User: The target is a helix-turn-helix domain protein from Planctomycetia, possibly one domain of it, and the binder is a nanobody, numbered sequentially along its chain.

Target: MTESETEYLTIKAACELLGVSHNTLRSWGAAEKIVEYRHPVNNYRLFRKDDVLELKERLANPQPNKSAPAKQRKAK

Starting design: DVQLQASGGGSVQAGGSLRLSCVASQNISNFFYLGWYRQVPGSQRERVALISRRSTDYAGSVEGRFTISRDNAKNSIYLQMNNLKPEDSAVYYCRATDFNAYWGQGTQVTVSS

This is the structural model for those sequences.
């Protein structure tokens, strides 16, 4: 038994949250960068809201650069 | 560079169980998706189970029989496969996604009737 409810977004709503075009999100769905689902009645593209929110967070959060120049003081 | 190593495949009679393991070379908490796919010769790979930070998803044909899980401390994901059927026979692959997709080597699962 699952405790959480799965909520899905239309492509329009997902694009608004992500700040990307419909063509971009369709391309990401086709490449399985984000899983795309189909509405059972009208076959429109759907995306899990949790997935869209997670992707938005990742796009908004700069990742640490492991190769960044050392901020260490030069000893020499 | 991400490397994934899948293991735990083998031969089992119908009704039996197997547990697949996949170990990543990097911290698995950094991936957007982790999952298991399977492929029968001559067919496309199909998604079997997927785990994200907040949810899991299963193919209808395996729901209630298979369970995906993760252990961040061991950089591993698992697929517990119960009540196996001959149609579950396939090569199983683990996959991780951080916007790019990374695939493990396959592990063969064979279920005899």
């Amino acid at each position: 038994m699952t405790e959480s409810e799965t909520e899905y977004l239309t492509i329009k709503a997902a694009c608004e949250l992500l700040g990307v075009s419909h063509n971009t999100l369709r391309s990401w769905g086709a490449a399985e960068k984000i899983v795309e689902y189909r509405h059972p009645v009208n076959n429109y593209r759907l995306f899990r809201k949790d997935d869209v929110l997670e992707l938005k967070e990742r796009l908004a959060n700069p990742q640490p650069n492991k190769s960044a120049p050392a901020k260490q003081r030069k000893a020499k | 560079d991400v490397q994934l190593q899948a293991s735990g495949g083998g031969s089992v009679q119908a009704g039996g169980s197997l547990r697949l393991s996949c170990v990543a070379s990097q911290n698995i908490s950094n991936f957007f998706y982790l999952g298991w796919y399977r492929q029968v010769p001559g067919s496309q790979r199909e998604r079997v189970a997927l785990i994200s930070r907040r949810s899991t998803d299963y193919a209808g044909s395996v729901e209630g029989r298979f369970t995906i899980s993760r252990d961040n401390a061991k950089n591993s994901i698992y697929l517990q496969m119960n009540n196996l059927k001959p149609e579950d026979s396939a090569v199983y692959y683990c996959r991780a996604t951080d916007f790019n997709a990374y695939w493990g080597q396959g592990t063969q699962v064979t279920v005899s009737s």

How does the nanobody sit?

Expert: Every structure and binding verdict here comes from computation, with no experiment behind it. In CDR1, F32 lies against target I34, D51, E54, L55 and R58, while Y33 hydrogen-bonds to target D51 and the V35 backbone. The backbones of binder N30 and F31 bond to target R58.

In CDR2, R53 forms salt bridges with target E54 and E57, R54 with target E57, and D57 with target R48. In CDR3, R95 pairs with target E32, and F99 rests on target W28, K33 and L55. Framework residues Y37 and R47 meet target E32 and V35, respectively.

User: What does the first step, S29Q, do?

Expert: It is predicted to be tolerated, with no real gain, so the starting design stays. Serine and glutamine alike only graze target R58 from this CDR1 position.

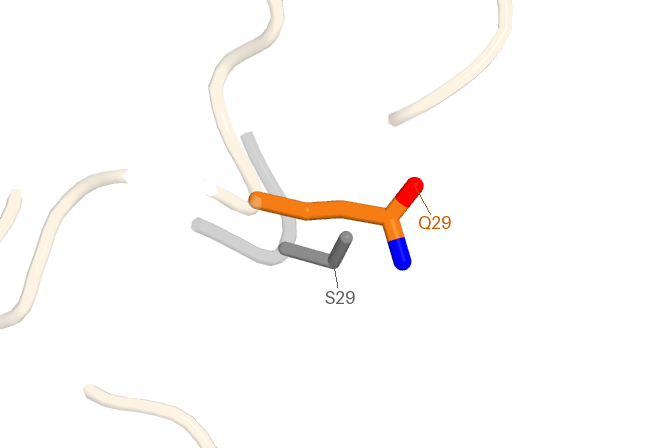
S29Q is shown with the old side chain gray and the new one orange; target residues, otherwise blue, are too distant to appear. These views use one predicted model apiece and draw its polar contacts as dashes; the discussion ignores those that don't recur across predictions.

User: And F32M/F99L?

Expert: The pair is level by the score and is not kept. Methionine retains the neighbors of F32, while leucine keeps the backbone hydrogen bond to target K33 but loses the ring's packing. Elsewhere, binder R54 gains a salt bridge to target D50, and binder T56 loses its backbone bond to target R48.

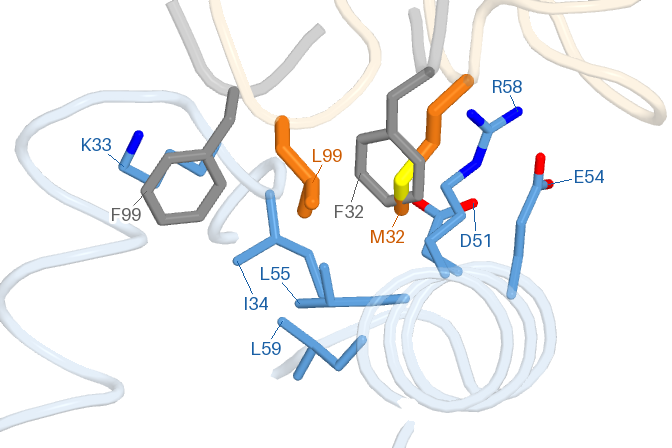
F32M/F99L is shown with target K33, I34, D51, E54, L55, R58 and L59.

User: What about S52Y in CDR2?

Expert: It is far inferior by the score. The small serine just brushes target D51, and tyrosine may not fit there, though the variant has no reliable pose to confirm this.

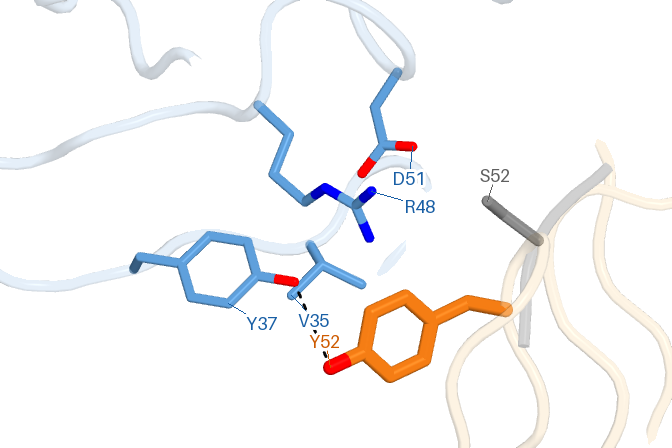
S52Y appears beside target V35, Y37, R48 and D51.

User: How does F32I/D57E fare?

Expert: It is predicted to be damaging. A branched side chain replaces the ring against target I34 and L55, and the acid facing target Y37 and R48 lengthens. The new contacts are uncertain, and neither edit can be blamed alone.

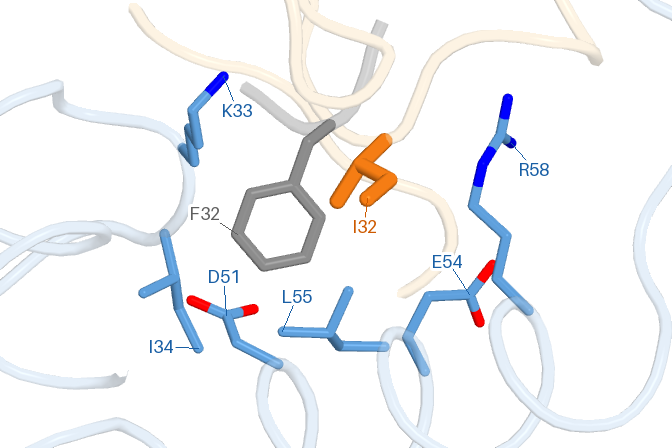
F32I is shown among target I34, D51, E54, L55 and R58.

User: And S29R?

Expert: The score is essentially unchanged, so serine stays. Arginine also makes only glancing contact with target R58, suggesting that this position contributes little.

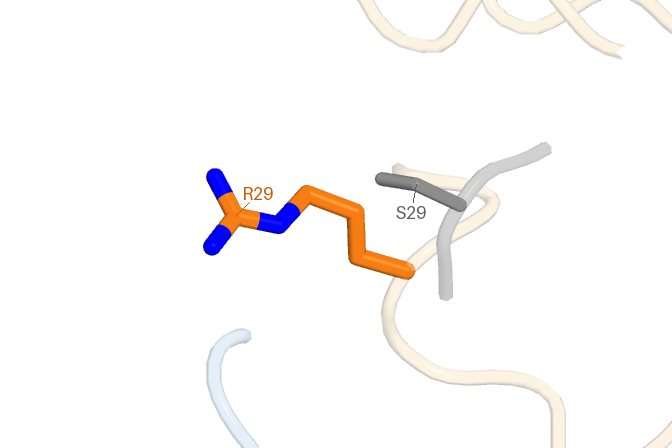
S29R is shown with no target residue near enough to draw.

User: What happens with F31Y/Y33F/R95N?

Expert: This step is predicted to be severely damaging, and its placement is unclear. Y33F removes the hydroxyl from a residue that hydrogen-bonds to target V35 and D51, and R95N removes the charge facing target E32. Binder F31 bonds through its backbone, which tyrosine could also do, but the effects cannot be separated.

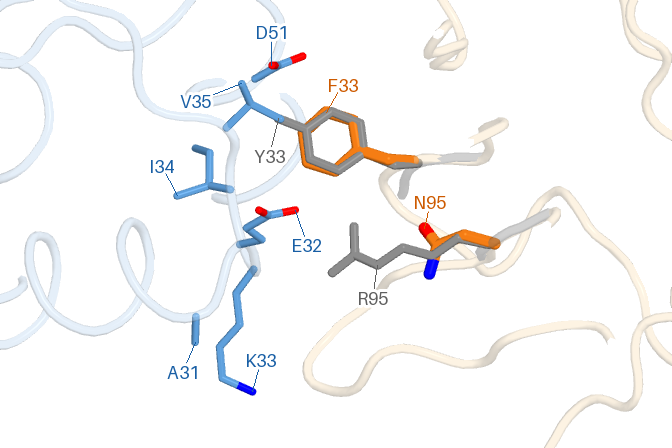
Y33F/R95N is laid onto the earlier design's pose, near target A31, E32, V35 and D51.

User: And R95N alone?

Expert: It is inferior by the score. Arginine engages both the backbone and the carboxylate of target E32. No dependable pose emerges, but short, neutral asparagine probably cannot replace it. The larger loss in the previous step suggests that F31Y, Y33F or both add harm.

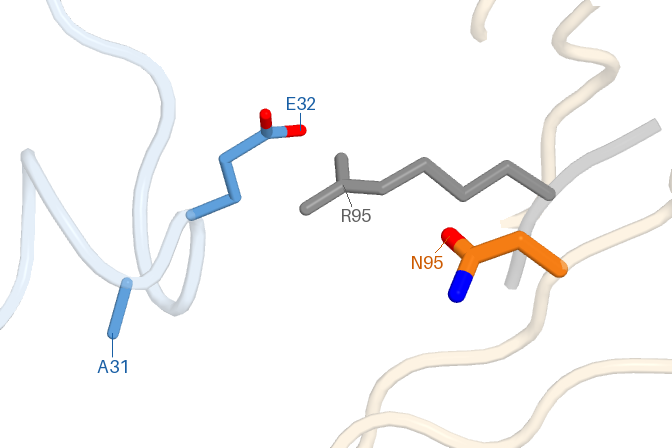
R95N appears with target A31 and E32.

User: What about Y33P/R54S?

Expert: Heavy damage is predicted, with no trustworthy geometry. Proline removes the ring lying on target I34 and V35 and may distort CDR1, while serine gives up the salt bridge to target E57. This step alone cannot divide the blame.

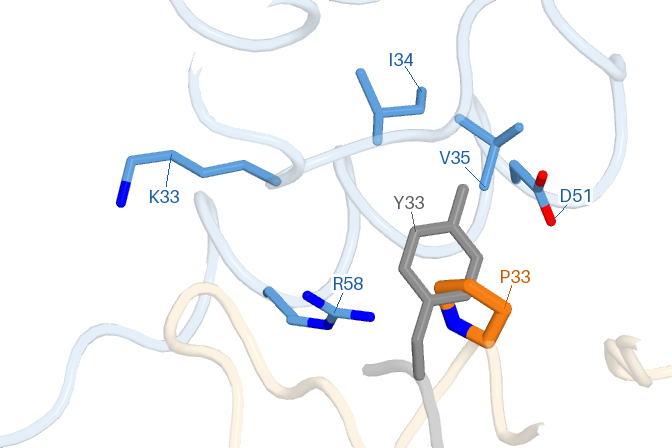
Y33P is shown with target K33, I34, V35, D51 and R58.

User: And R53K/D57P?

Expert: By the score it is inferior. Lysine keeps the charge facing target E54 and E57 but has less reach, and proline removes the acid that engages target Y37 and R48. Either could matter, and the pose is unresolved.

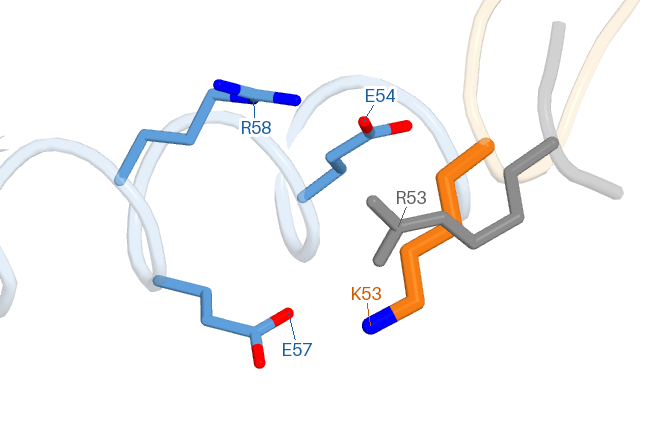
R53K appears near target E54, E57 and R58.

User: What does F32Y do?

Expert: It is predicted to be damaging. Only a hydroxyl is added, so the site by target I34 and L55 may lack room or a partner for it. That is an inference, since the variant cannot be placed with confidence.

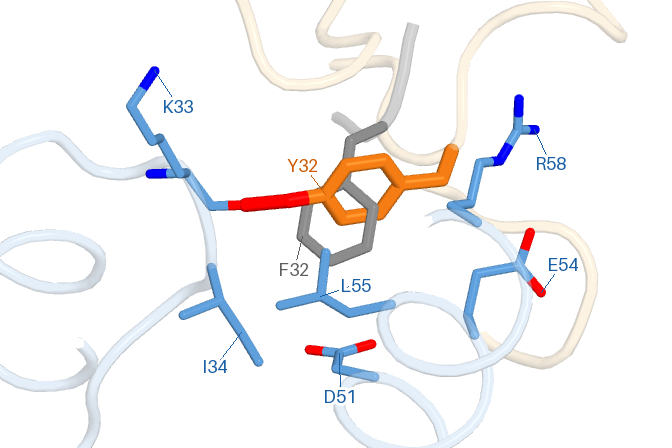
F32Y is shown among target I34, D51, E54, L55 and R58.

User: How about R54S/S55R?

Expert: It is superior by the score and becomes the best design so far. Where S55 only skims target R48, R55 lies against it despite their like charges, forms a salt bridge with target D51 and hydrogen-bonds to target Y37. Binder R53 also settles against target E54.

These gains apparently outweigh the losses. Binder S54 lacks the bridge to target E57, binder T56 and D57 lose their bonds to target R48, and D57 no longer packs against target Y37. Neither edit is isolated, so the credit belongs to the pair.

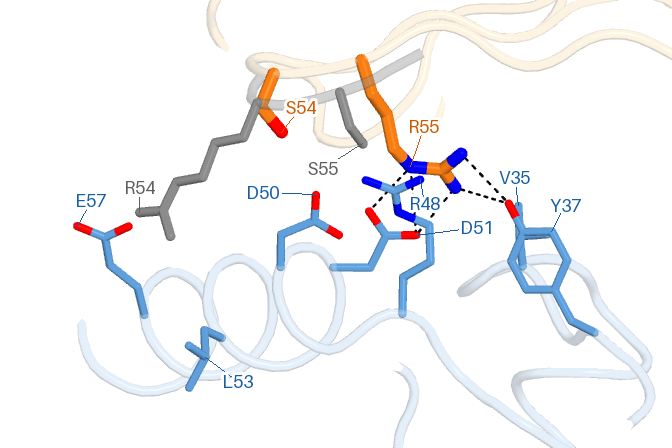
R54S/S55R is shown with target Y37, R48, D50, D51 and E57.

User: On that design, what does F32H do?

Expert: It is far inferior by the score. Histidine still meets target E54 and R58 but loses I34, D51 and L55. A polar ring seems a poor match for the hydrophobic part of this site.

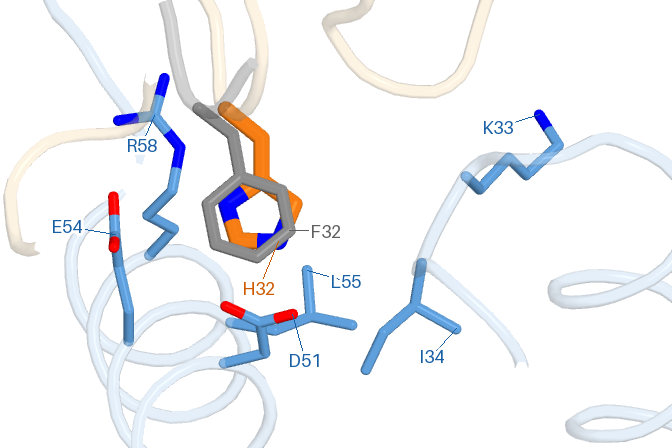
F32H appears among target I34, D51, E54, L55 and R58.

User: And F32M?

Expert: This edit is predicted to be advantageous and is carried forward. Methionine gives up target I34 but keeps D51, E54, L55 and R58, and binder S54 gains a hydrogen bond to target D50. A flexible, nonpolar chain may fit more easily than a rigid ring.

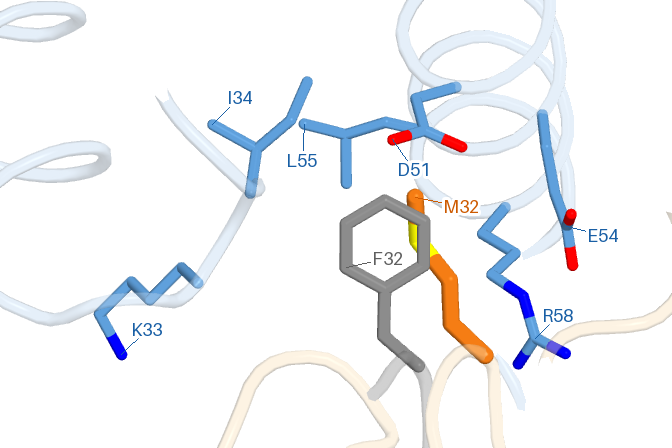
F32M is shown with target I34, D51, E54, L55 and R58.

User: What about R55Y?

Expert: It is predicted to be tolerated without improvement, so arginine stays. Tyrosine loses the bond to target Y37 but rests on target R48 and D51, hydrogen-bonding to the latter. Relief of the repulsion from R48 may offset the lost salt bridge.

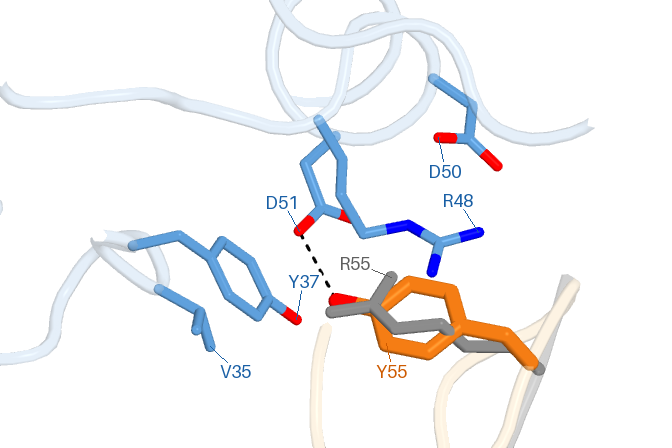
R55Y appears beside target V35, Y37, R48, D50 and D51.

User: And D57E/F99L?

Expert: It scores about the same as the best design so far and is not adopted. Glutamate keeps the hydrogen bond to target Y37 and adds packing against it. Leucine holds target W28, K33 and L55 but loses L59, which F99 reaches in this design. Binder T97 also comes against target K33.

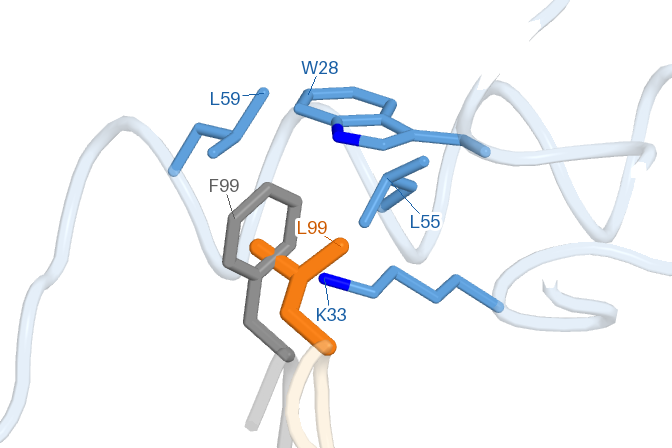
F99L is shown with target W28, K33, L55 and L59.

User: What does F99L do by itself?

Expert: Alone, it is inferior by the score. Here leucine keeps target K33, L55 and L59 but loses W28, and new contacts from binder S29 to target R58 and binder T97 to target K33 do not make up for it. Leucine seems to cover this patch less fully, a cost that D57E apparently offsets in the previous step.

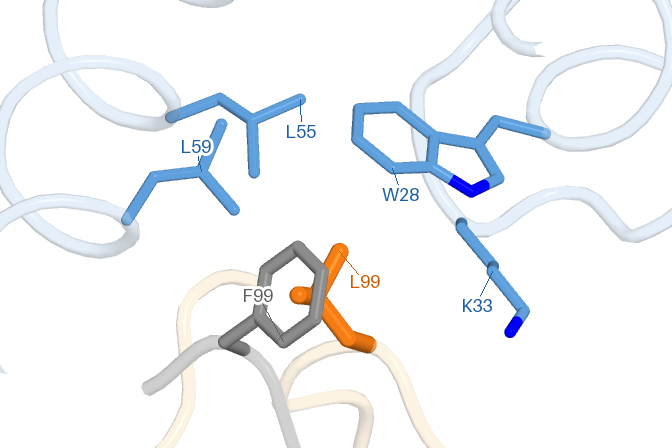
F99L alone appears with target W28, K33, L55 and L59.

User: How about F31Y/M32K/F99Y?

Expert: It is predicted to be strongly damaging. Lysine brings a charge, and Y99 a hydroxyl, to positions that pack against target L55. Burying polar groups may be costly, but with combined edits and no credible pose, the cause stays open.

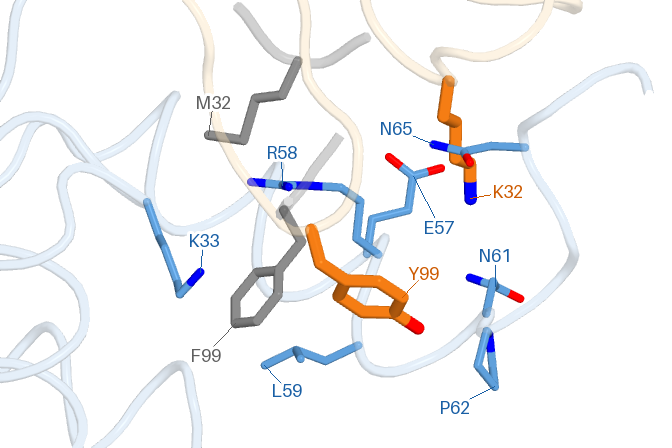
M32K/F99Y is shown with target K33, E57, R58 and L59.

User: And D57E/F99L/A101V?

Expert: This combination is superior by the score and becomes the best design so far. In CDR3, alanine has no steady target contact, whereas the larger valine reaches target K33, as binder Y33 now does too. Binder E57 lies on target Y37, and L99 on target W28, K33 and L55. Since D57E/F99L alone is level, A101V appears to supply the gain in this setting, perhaps by covering the lysine's hydrocarbon stem.

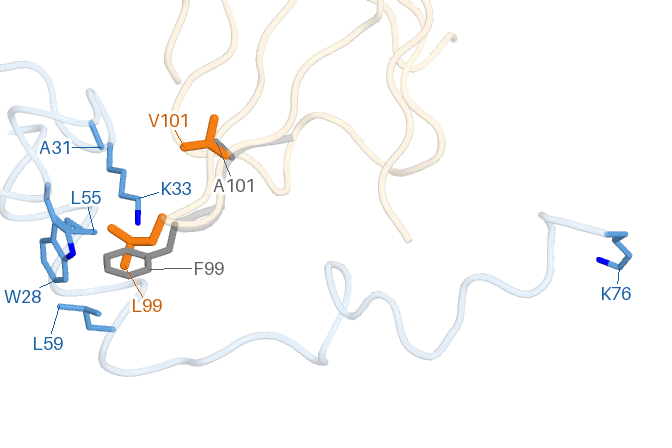
F99L/A101V appears with target W28, A31, K33, L55 and L59.

User: What about F31I/L50Q/D98G?

Expert: By the score it is far inferior, and its pose is uncertain. The old contacts explain little: F31 bonds to target R58 through its backbone, while L50 and D98 only brush target V35 and R58, respectively. Altered loop shape is one possibility.

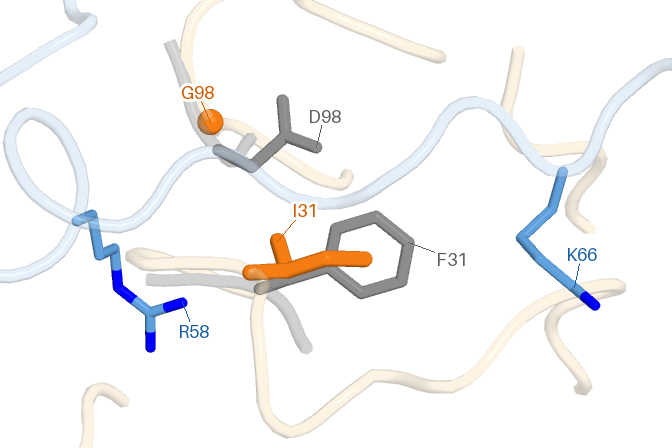
F31I/D98G is shown with target R58 and K66.

User: Which design is best overall?

Expert: The one carrying F32M/R54S/S55R/D57E/F99L/A101V. It is far superior to the start by the score, and its interface is predicted with confidence.

Final design: DVQLQASGGGSVQAGGSLRLSCVASQNISNFMYLGWYRQVPGSQRERVALISRSRTEYAGSVEGRFTISRDNAKNSIYLQMNNLKPEDSAVYYCRATDLNVYWGQGTQVTVSS

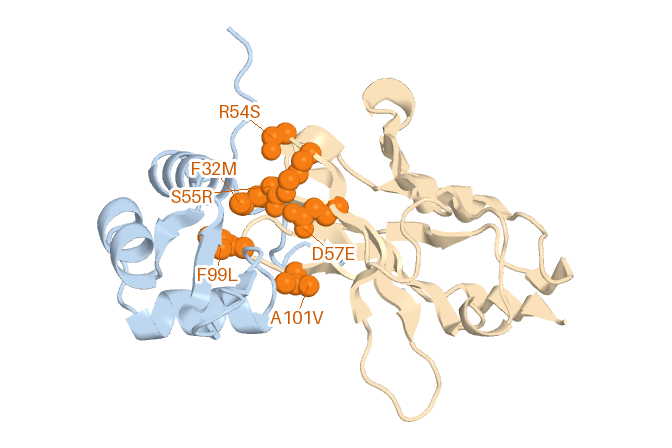
The final complex shows the target in pale blue and the binder in pale orange, with side chains changed from the start as orange spheres.

User: What does this target want from a binder?

Expert: The predictions favor a nonpolar center surrounded by polar partners. Binder position 32 does best with methionine against target L55, beside a Y33 that both packs and hydrogen-bonds. Positions 99 and 101 favor hydrophobic cover around target K33, with leucine at 99 part of a gain only alongside binder E57 and V101.

Around that center, the favored design has R53 facing target E54 and E57, S54 bonding to target D50, glutamate at 57 on target Y37, and a long R95 reaching target E32. Arginine or tyrosine at 55 can engage target D51, while position 29 seems indifferent.

The predictions argue against histidine or tyrosine at 32, tyrosine at 52, asparagine at 95 and F99L alone. Changes at 31 and 33 also call for caution, although their predicted damage appears only in combination with other edits.